# Refining a Minibinder Against a DUF7674 Protein

The target is a DUF7674 domain-containing protein from Burkholderiales, possibly represented here by a single domain.

Target sequence: MDPVVALYQSVKEKFPALSVRADAFHKTRWEDMLDIGAEYAWFEALADALNDEMRRGIPYQTHKALFEYIAGAYTAGSTAVKQCIDVSFVENLFWQIPSERCAPYWKAVPSAIKELYLDFHHREP

Starting 76-residue minibinder: KKEIIEDIIRYIADNAEEVDADEAAEYMVEKYVGPGAEAEETGLTAEQIAYHAQTLYRRMTRAPNYSEEVVAAVYQ

The two are predicted to dock like this:
Amino acid sequence: MDPVVALYQSVKEKFPALSVRADAFHKTRWEDMLDIGAEYAWFEALADALNDEMRRGIPYQTHKALFEYIAGAYTAGSTAVKQCIDVSFVENLFWQIPSERCAPYWKAVPSAIKELYLDFHHREP
Amino acid sequence: KKEIIEDIIRYIADNAEEVDADEAAEYMVEKYVGPGAEAEETGLTAEQIAYHAQTLYRRMTRAPNYSEEVVAAVYQ
Repeated sequence: MDPVVALYQSVKEKFPALSVRADAFHKTRWEDMLDIGAEYAWFEALADALNDEMRRGIPYQTHKALFEYIAGAYTAGSTAVKQCIDVSFVENLFWQIPSERCAPYWKAVPSAIKELYLDFHHREP
Repeated sequence: KKEIIEDIIRYIADNAEEVDADEAAEYMVEKYVGPGAEAEETGLTAEQIAYHAQTLYRRMTRAPNYSEEVVAAVYQ
């Protein structure tokens, strides 16, 4: 099985409520236009869902397990999984979220996620 | 709509060394919604086409494994 597809399936199994919200963001962006790489693109929508949680003031603790799972998958993952987490998920995380809503998450996310974010954006959110 | 996405992937695969994300988006918007475009009812707005071109450009240039997979599917 494609390791990105495997990660996608495991996230949906372990975090179904957030994943349903991510599914809605994915459908809004891509509809049925992607057959190949849809699971890769879905991680952009997972970040959308988490960004919306931040915007609504949901505390980091509610999603701590998800962030730890993603960081573990990054550390242990194949090159394809690492690229997906970096390029699809982390690049979109914190996008257009006010600093006061980002700060509790930024302080607490695993270092692997912070490093990826800083490597691409060259600033804190 | 899938045909437009596949065309964007082909364009990026062929031209990524010569254009950036914004240039790819401008080309695709002009092709499908610009003056002289033949397909008036693509189902996508200029903003949607620009978003997809820019997003696919960044993914394909930053994630070689992703790029290889989608290019193989489009050309196979």

The target's site combines helices with a loop running from Glu31 to Gly37. Trp30, Met33, Ile36, Tyr40 and Val87 offer nonpolar surface among acidic residues such as Glu44, Asp86 and Glu91.

All structures and binding outcomes here are computed, so experiments might tell a different story. Each candidate carries replacements made in the incumbent, the best design so far, and is compared with it.

## Candidate 1: K2M, R59H, E69P

The predicted effect of K2M, R59H and E69P on binding is unfavorable. In the starting binder, Lys2 and Arg59 form salt bridges with target Asp35 and Glu44, respectively. The candidate cannot be placed reliably on the target. Losing those charges or putting proline in helix 4 could be responsible.

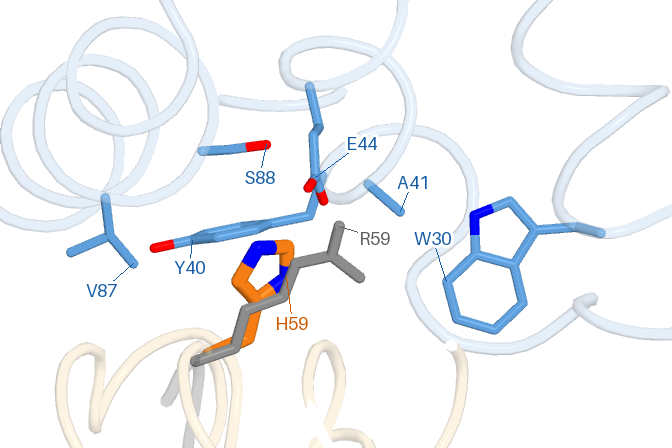
R59H near target Tyr40, Ala41 and Glu44, with the old side chain gray, the new one orange and target residues blue. Only one of the repeated predictions is pictured each time, with dashes for its possible hydrogen bonds; some don't hold up in repeat predictions, and the text doesn't count them.

## Candidate 2: K2H, A63V, E69R

Checked computationally, K2H, A63V and E69R amount to a downgrade. In the incumbent, Lys2 pairs with target Asp35, loop residue Ala63 touches target Gln83, and Glu69 lies near the like-charged target Asp2. Arginine might relieve that repulsion, but without a trustworthy model of the complex, the cause of the setback stays unclear.

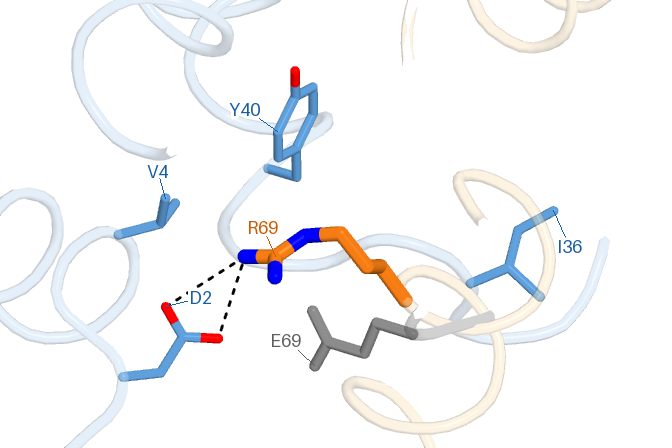
E69R near target Asp2, Ile36 and Tyr40.

## Candidate 3: Q48H

The Q48H mutant looks like a step backward in predicted binding. Binder Gln48, in helix 3, has no persistent target contact, and the mutant's binding geometry is uncertain, so contacts do not explain this result.

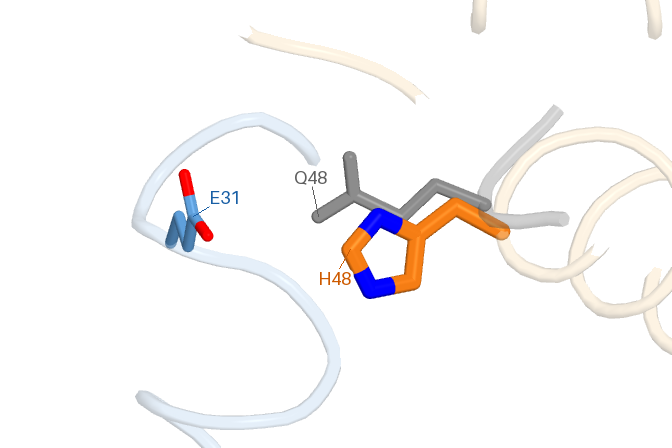
Q48H near target Glu31.

## Candidate 4: R59F

According to the prediction, R59F makes the binder better at holding the target. Arg59, in helix 3, rests against target Tyr40 and Ala41 and pairs with Glu44. Phenylalanine gives up the salt bridge but extends the packing to target Val87 and Ser88.

Meanwhile, binder Arg58 takes over the bridge to Glu44 and hydrogen-bonds to the backbone of Val87. The ring apparently suits this largely nonpolar patch, while its neighbor satisfies the charge. This candidate becomes the incumbent.

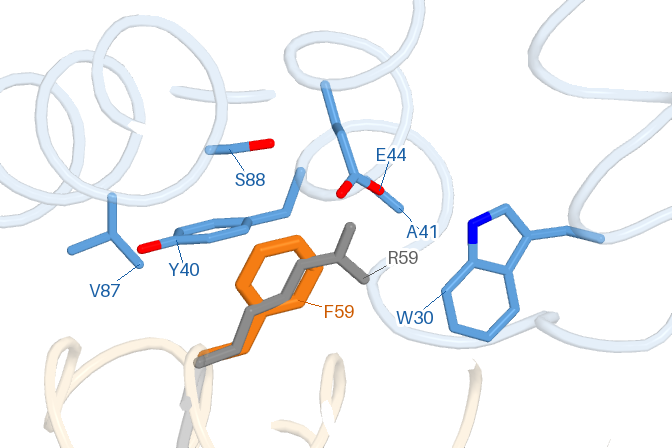
R59F among target Tyr40, Ala41, Glu44, Val87 and Ser88.

## Candidate 5: A63G, V70T

With A63G and V70T, we would expect binding to be far weaker than the incumbent's. Binder Ala63 lies against target Tyr40 and Gln83, and binder Val70, in helix 4, against target Ile36. No dependable arrangement emerges for the variant. Glycine may loosen the loop, and threonine may be too polar beside isoleucine.

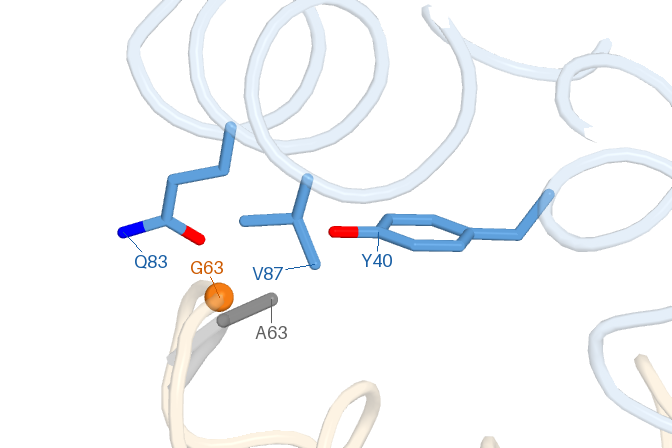
A63G near target Tyr40, Gln83 and Val87, with the variant superimposed on the earlier design's pose.

## Candidate 6: H52V, V70Y

Together, H52V and V70Y have an unfavorable computed effect on binding. His52, in helix 3, touches target Trp30 and Met33 and hydrogen-bonds to the backbone of Arg29; valine keeps only the Trp30 contact. Binder Tyr70 reaches target Gly37 as well as Ile36. The losses at position 52 are a plausible cause, though neither replacement is isolated.

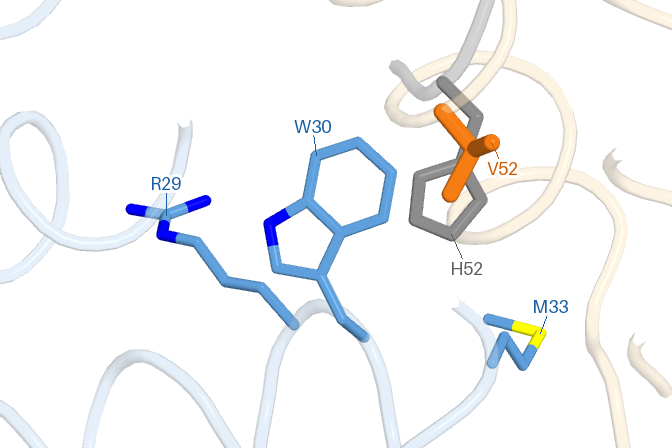
H52V beside target Arg29, Trp30 and Met33.

## Candidate 7: F59Q

In silico, F59Q looks like a downgrade. Glutamine retains contact with target Tyr40 but relinquishes Ala41, Val87 and Ser88, and binder Arg58 loses its bridge to target Glu44. This suggests that position 59 needs nonpolar bulk.

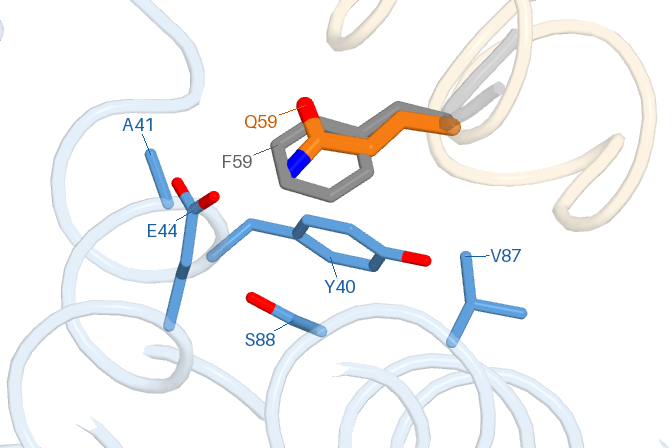
F59Q among target Tyr40, Ala41, Val87 and Ser88.

## Candidate 8: I5V, N65A, Y66F

The mutant carrying I5V, N65A and Y66F looks like a large improvement in predicted binding. Val5, in helix 1, still touches target Met33. In helix 4, Ala65 stays against target Ala80 but loses a backbone hydrogen bond to Gln83, while Phe66 adds target Leu34 to its contacts with Gly37 and Tyr40.

Shedding polar groups may let this helix settle against the target loop, although the credit belongs to the set. All three replacements enter the incumbent.

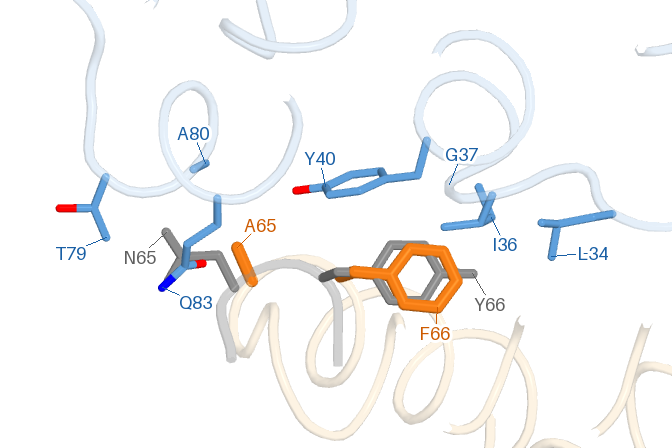
Y66F and N65A near target Leu34, Gly37, Tyr40, Ala80 and Gln83.

## Candidate 9: A37G

By prediction, A37G leaves the binder about as good at holding the target as before. This binder loop position makes no lasting target contact with either residue, which fits the neutral result. The incumbent keeps alanine.

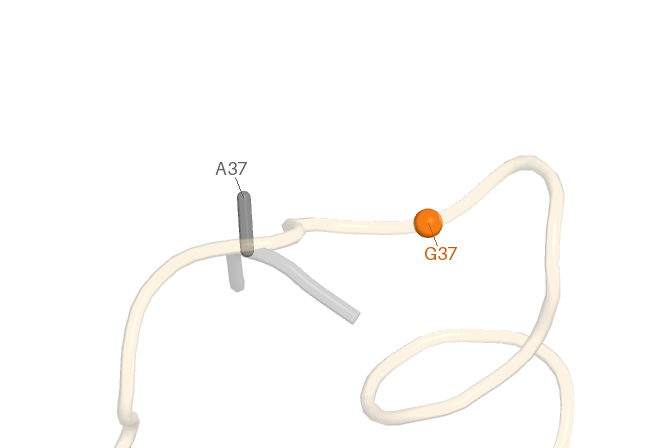
A37G, with the old binder superimposed on the new pose and no target residue close enough to draw.

## Candidate 10: Y51E, H52Y

For Y51E with H52Y, expected binding is weaker than the incumbent's. Tyr51, in helix 3, nestles against target Arg29, Trp30 and Glu44, hydrogen-bonding to Trp30 and Glu44. Glutamate offers only a salt bridge to Arg29. Because binder Tyr52 preserves histidine's contacts, losing the ring at position 51 seems the likelier cause.

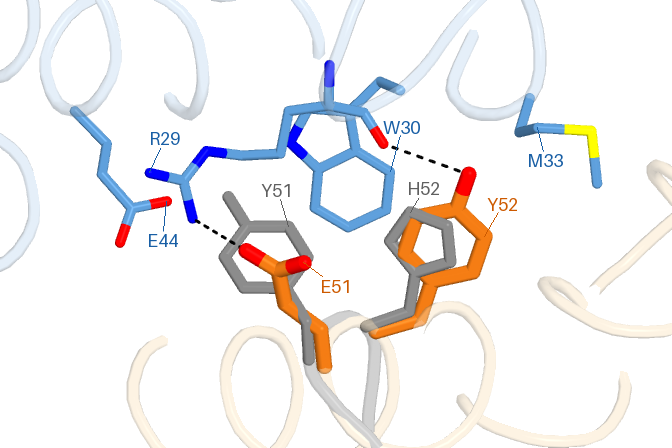
Y51E and H52Y beside target Arg29, Trp30, Met33 and Glu44.

## Candidate 11: L56F, A65S

The modelled effect of L56F and A65S on binding is strongly unfavorable. Phe56, in helix 3, keeps target Trp30 and reaches Leu34, while Ser65 adds hydrogen bonding to target Gln83. However, binder Phe66 loses Leu34, and binder Tyr51 loses its hydrogen bond to Trp30. The new contacts may displace more valuable ones.

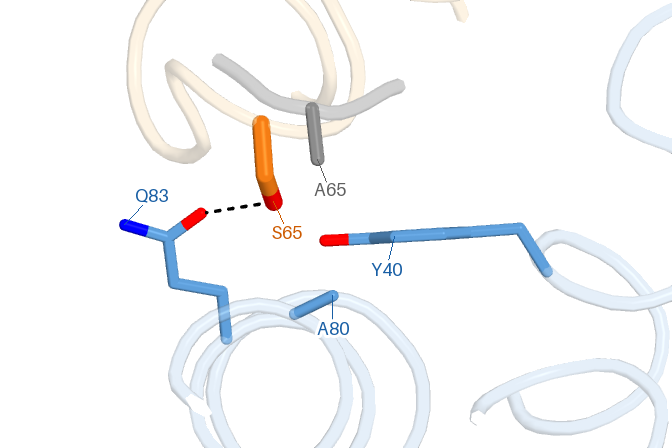
A65S near target Tyr40, Ala80 and Gln83.

## Candidate 12: E69K, Y75R

Evaluated computationally, E69K and Y75R look like an upgrade. Where Glu69 faces the negative charge of target Asp2, Lys69 forms salt bridges with Asp2 and Glu39 and lies along Ile36. Binder position 75, also in helix 4, has no stable target contact before or after, so the charge reversal probably drives the gain. Both replacements pass into the incumbent.

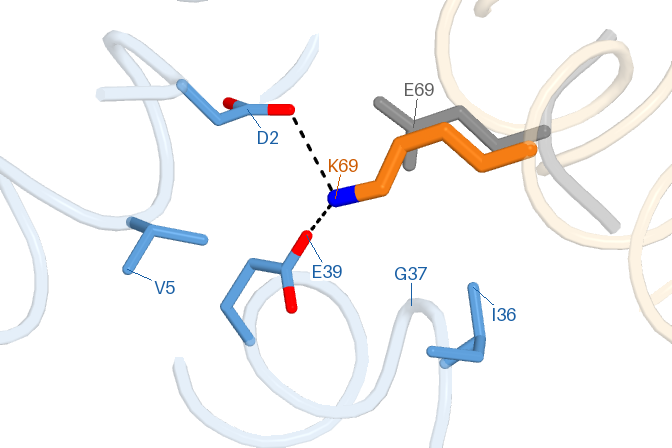
E69K near target Asp2, Ile36 and Glu39.

## Candidate 13: H52Y, F59L

The H52Y and F59L mutant looks essentially unchanged in predicted binding. Tyr52 reproduces histidine's contacts. Leu59 holds target Tyr40 and Val87 but loses Ala41 and Ser88, suggesting that a nonpolar side chain can serve here without being aromatic. The incumbent stands.

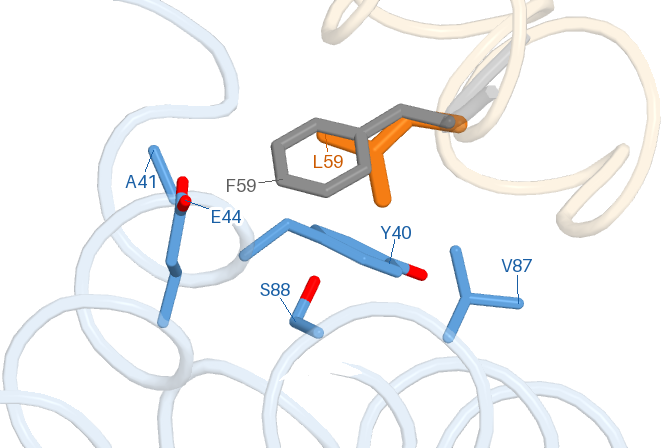
F59L among target Tyr40, Ala41, Val87 and Ser88.

## Candidate 14: K1R, T55R

According to the prediction, K1R and T55R make the binder worse at holding the target. At the binder's N terminus, Arg1 keeps lysine's contacts with target Glu31 and Met33. Arg55, in helix 3, retains target Trp30 and adds bridges to Glu44 and Glu91, but binder Arg58 loses Glu44. The nearby arginines may compete for the same acids.

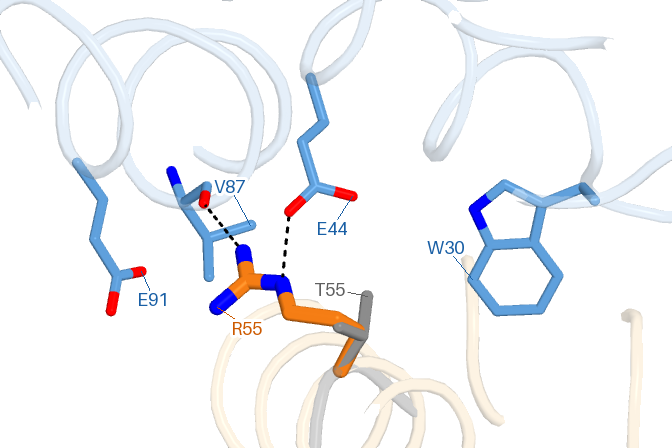
T55R among target Trp30, Glu44, Val87 and Glu91.

## Candidate 15: V5Y

For the V5Y variant, we would expect weaker binding than the incumbent's. Val5 now touches target Trp30 and Met33, whereas tyrosine reaches only Met33. Binder Leu44 also loses Met33, and binder Tyr51 loses its hydrogen bond to Trp30, as though the larger ring disturbs the surrounding fit.

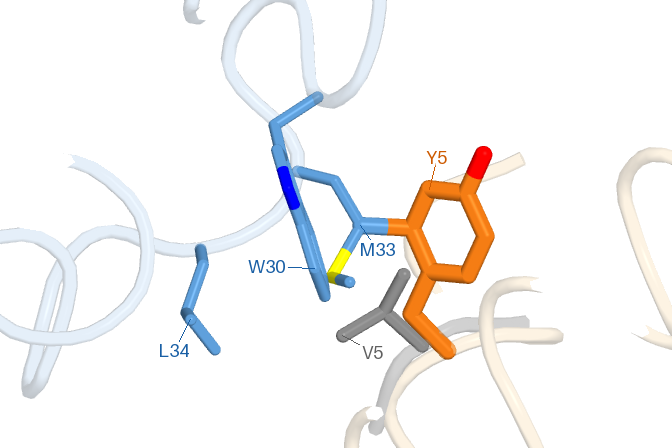
V5Y near target Trp30, Met33 and Leu34.

## Candidate 16: H52Y

Alone, H52Y has essentially no predicted effect on binding. Either ring lies against target Trp30 and Met33 and hydrogen-bonds to the backbone of Arg29. This strengthens the inference that Y51E is the liability in candidate 10. The incumbent keeps histidine.

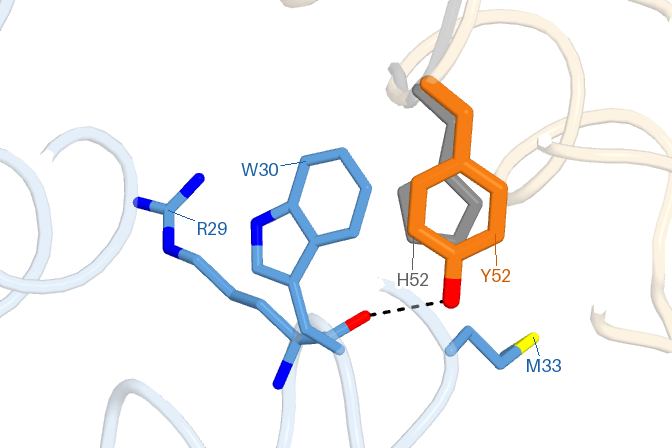
H52Y beside target Arg29, Trp30 and Met33.

## Candidate 17: R58Y, K69R

In silico, R58Y with K69R is a downgrade. Arg58, in helix 3, bridges target Glu44 and Glu91, while tyrosine merely grazes Val87. Binder Arg69 preserves lysine's bridges to target Asp2 and Glu39, so the missing charge at position 58 is the more probable cause.

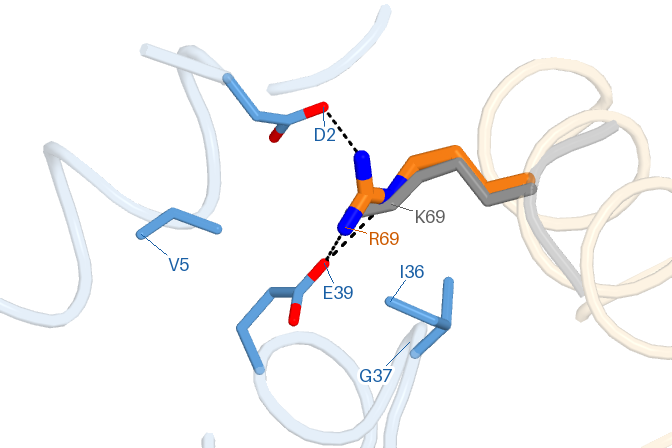
K69R near target Asp2, Ile36 and Glu39.

## Candidate 18: F66W

The F66W mutant looks like a large step backward in modelled binding. Tryptophan keeps phenylalanine's contacts with target Leu34, Gly37 and Tyr40 and even hydrogen-bonds to the Gly37 backbone. Binder Tyr51 loses its packing against target Glu44, but the contacts hardly explain so large a decline. The bigger ring may fit poorly.

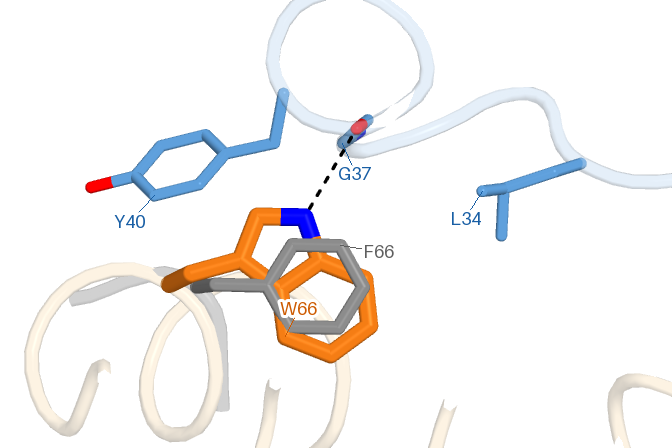
F66W beside target Leu34, Gly37 and Tyr40.

## Candidate 19: V5S, R62N, F66D

V5S, R62N and F66D are predicted to make the binder far worse at holding the target. Arg62, in helix 3, bridges target Asp86 and Glu91 and leans on Val87 and Phe120. The replacements remove its charge along with the nonpolar side chains of binder Val5 and Phe66. No credible bound arrangement results, and any of these changes could contribute.

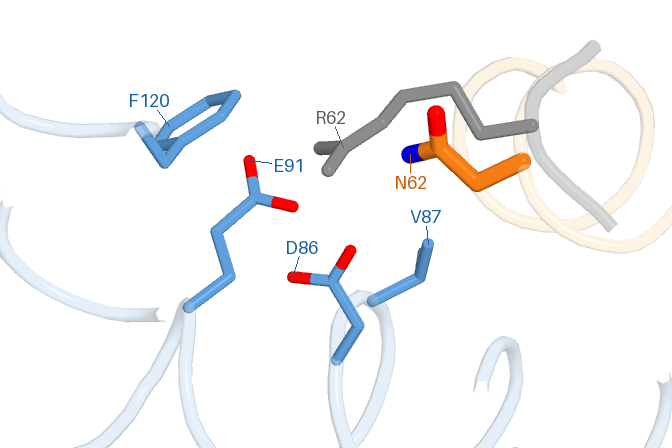
R62N near target Asp86, Val87, Glu91 and Phe120, with the variant superimposed on the earlier design's pose.

## What the target wants from a binder

The best design overall is candidate 12, which carries I5V, R59F, N65A, Y66F, E69K and Y75R. Its interface is modelled with confidence, and its predicted binding is far better than the starting design's.

Final sequence: KKEIVEDIIRYIADNAEEVDADEAAEYMVEKYVGPGAEAEETGLTAEQIAYHAQTLYRFMTRAPAFSEKVVAAVRQ

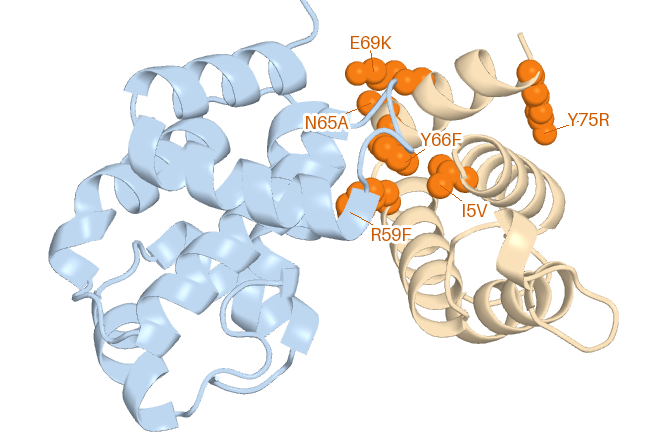
The final complex, with the target pale blue, the binder pale orange and side chains that differ from the start as orange spheres.

The predictions favor nonpolar side chains of the appropriate size. These include phenylalanine, or apparently leucine, at binder position 59 against target Tyr40 and Val87, phenylalanine at 66 against target Leu34 and Gly37, and a compact residue at 5 beside target Met33. Around target Trp30, they favor binder rings that also hydrogen-bond: tyrosine at 51, and histidine or tyrosine at 52.

They also favor positive charges facing the target's acids: binder Arg58 toward Glu44 and Glu91, binder Arg62 toward Asp86 and Glu91, and binder Lys69 toward Asp2 and Glu39, although this evidence comes from combined replacements.

In the binder, the predictions argue against a polar residue at 59, tyrosine at 5, tryptophan at 66 and histidine at 48, and more tentatively against extra bulk at 55 or 56 and glycine at 63. A new hydrogen bond or salt bridge is no guarantee of better predicted binding, particularly when existing contacts are lost along the way.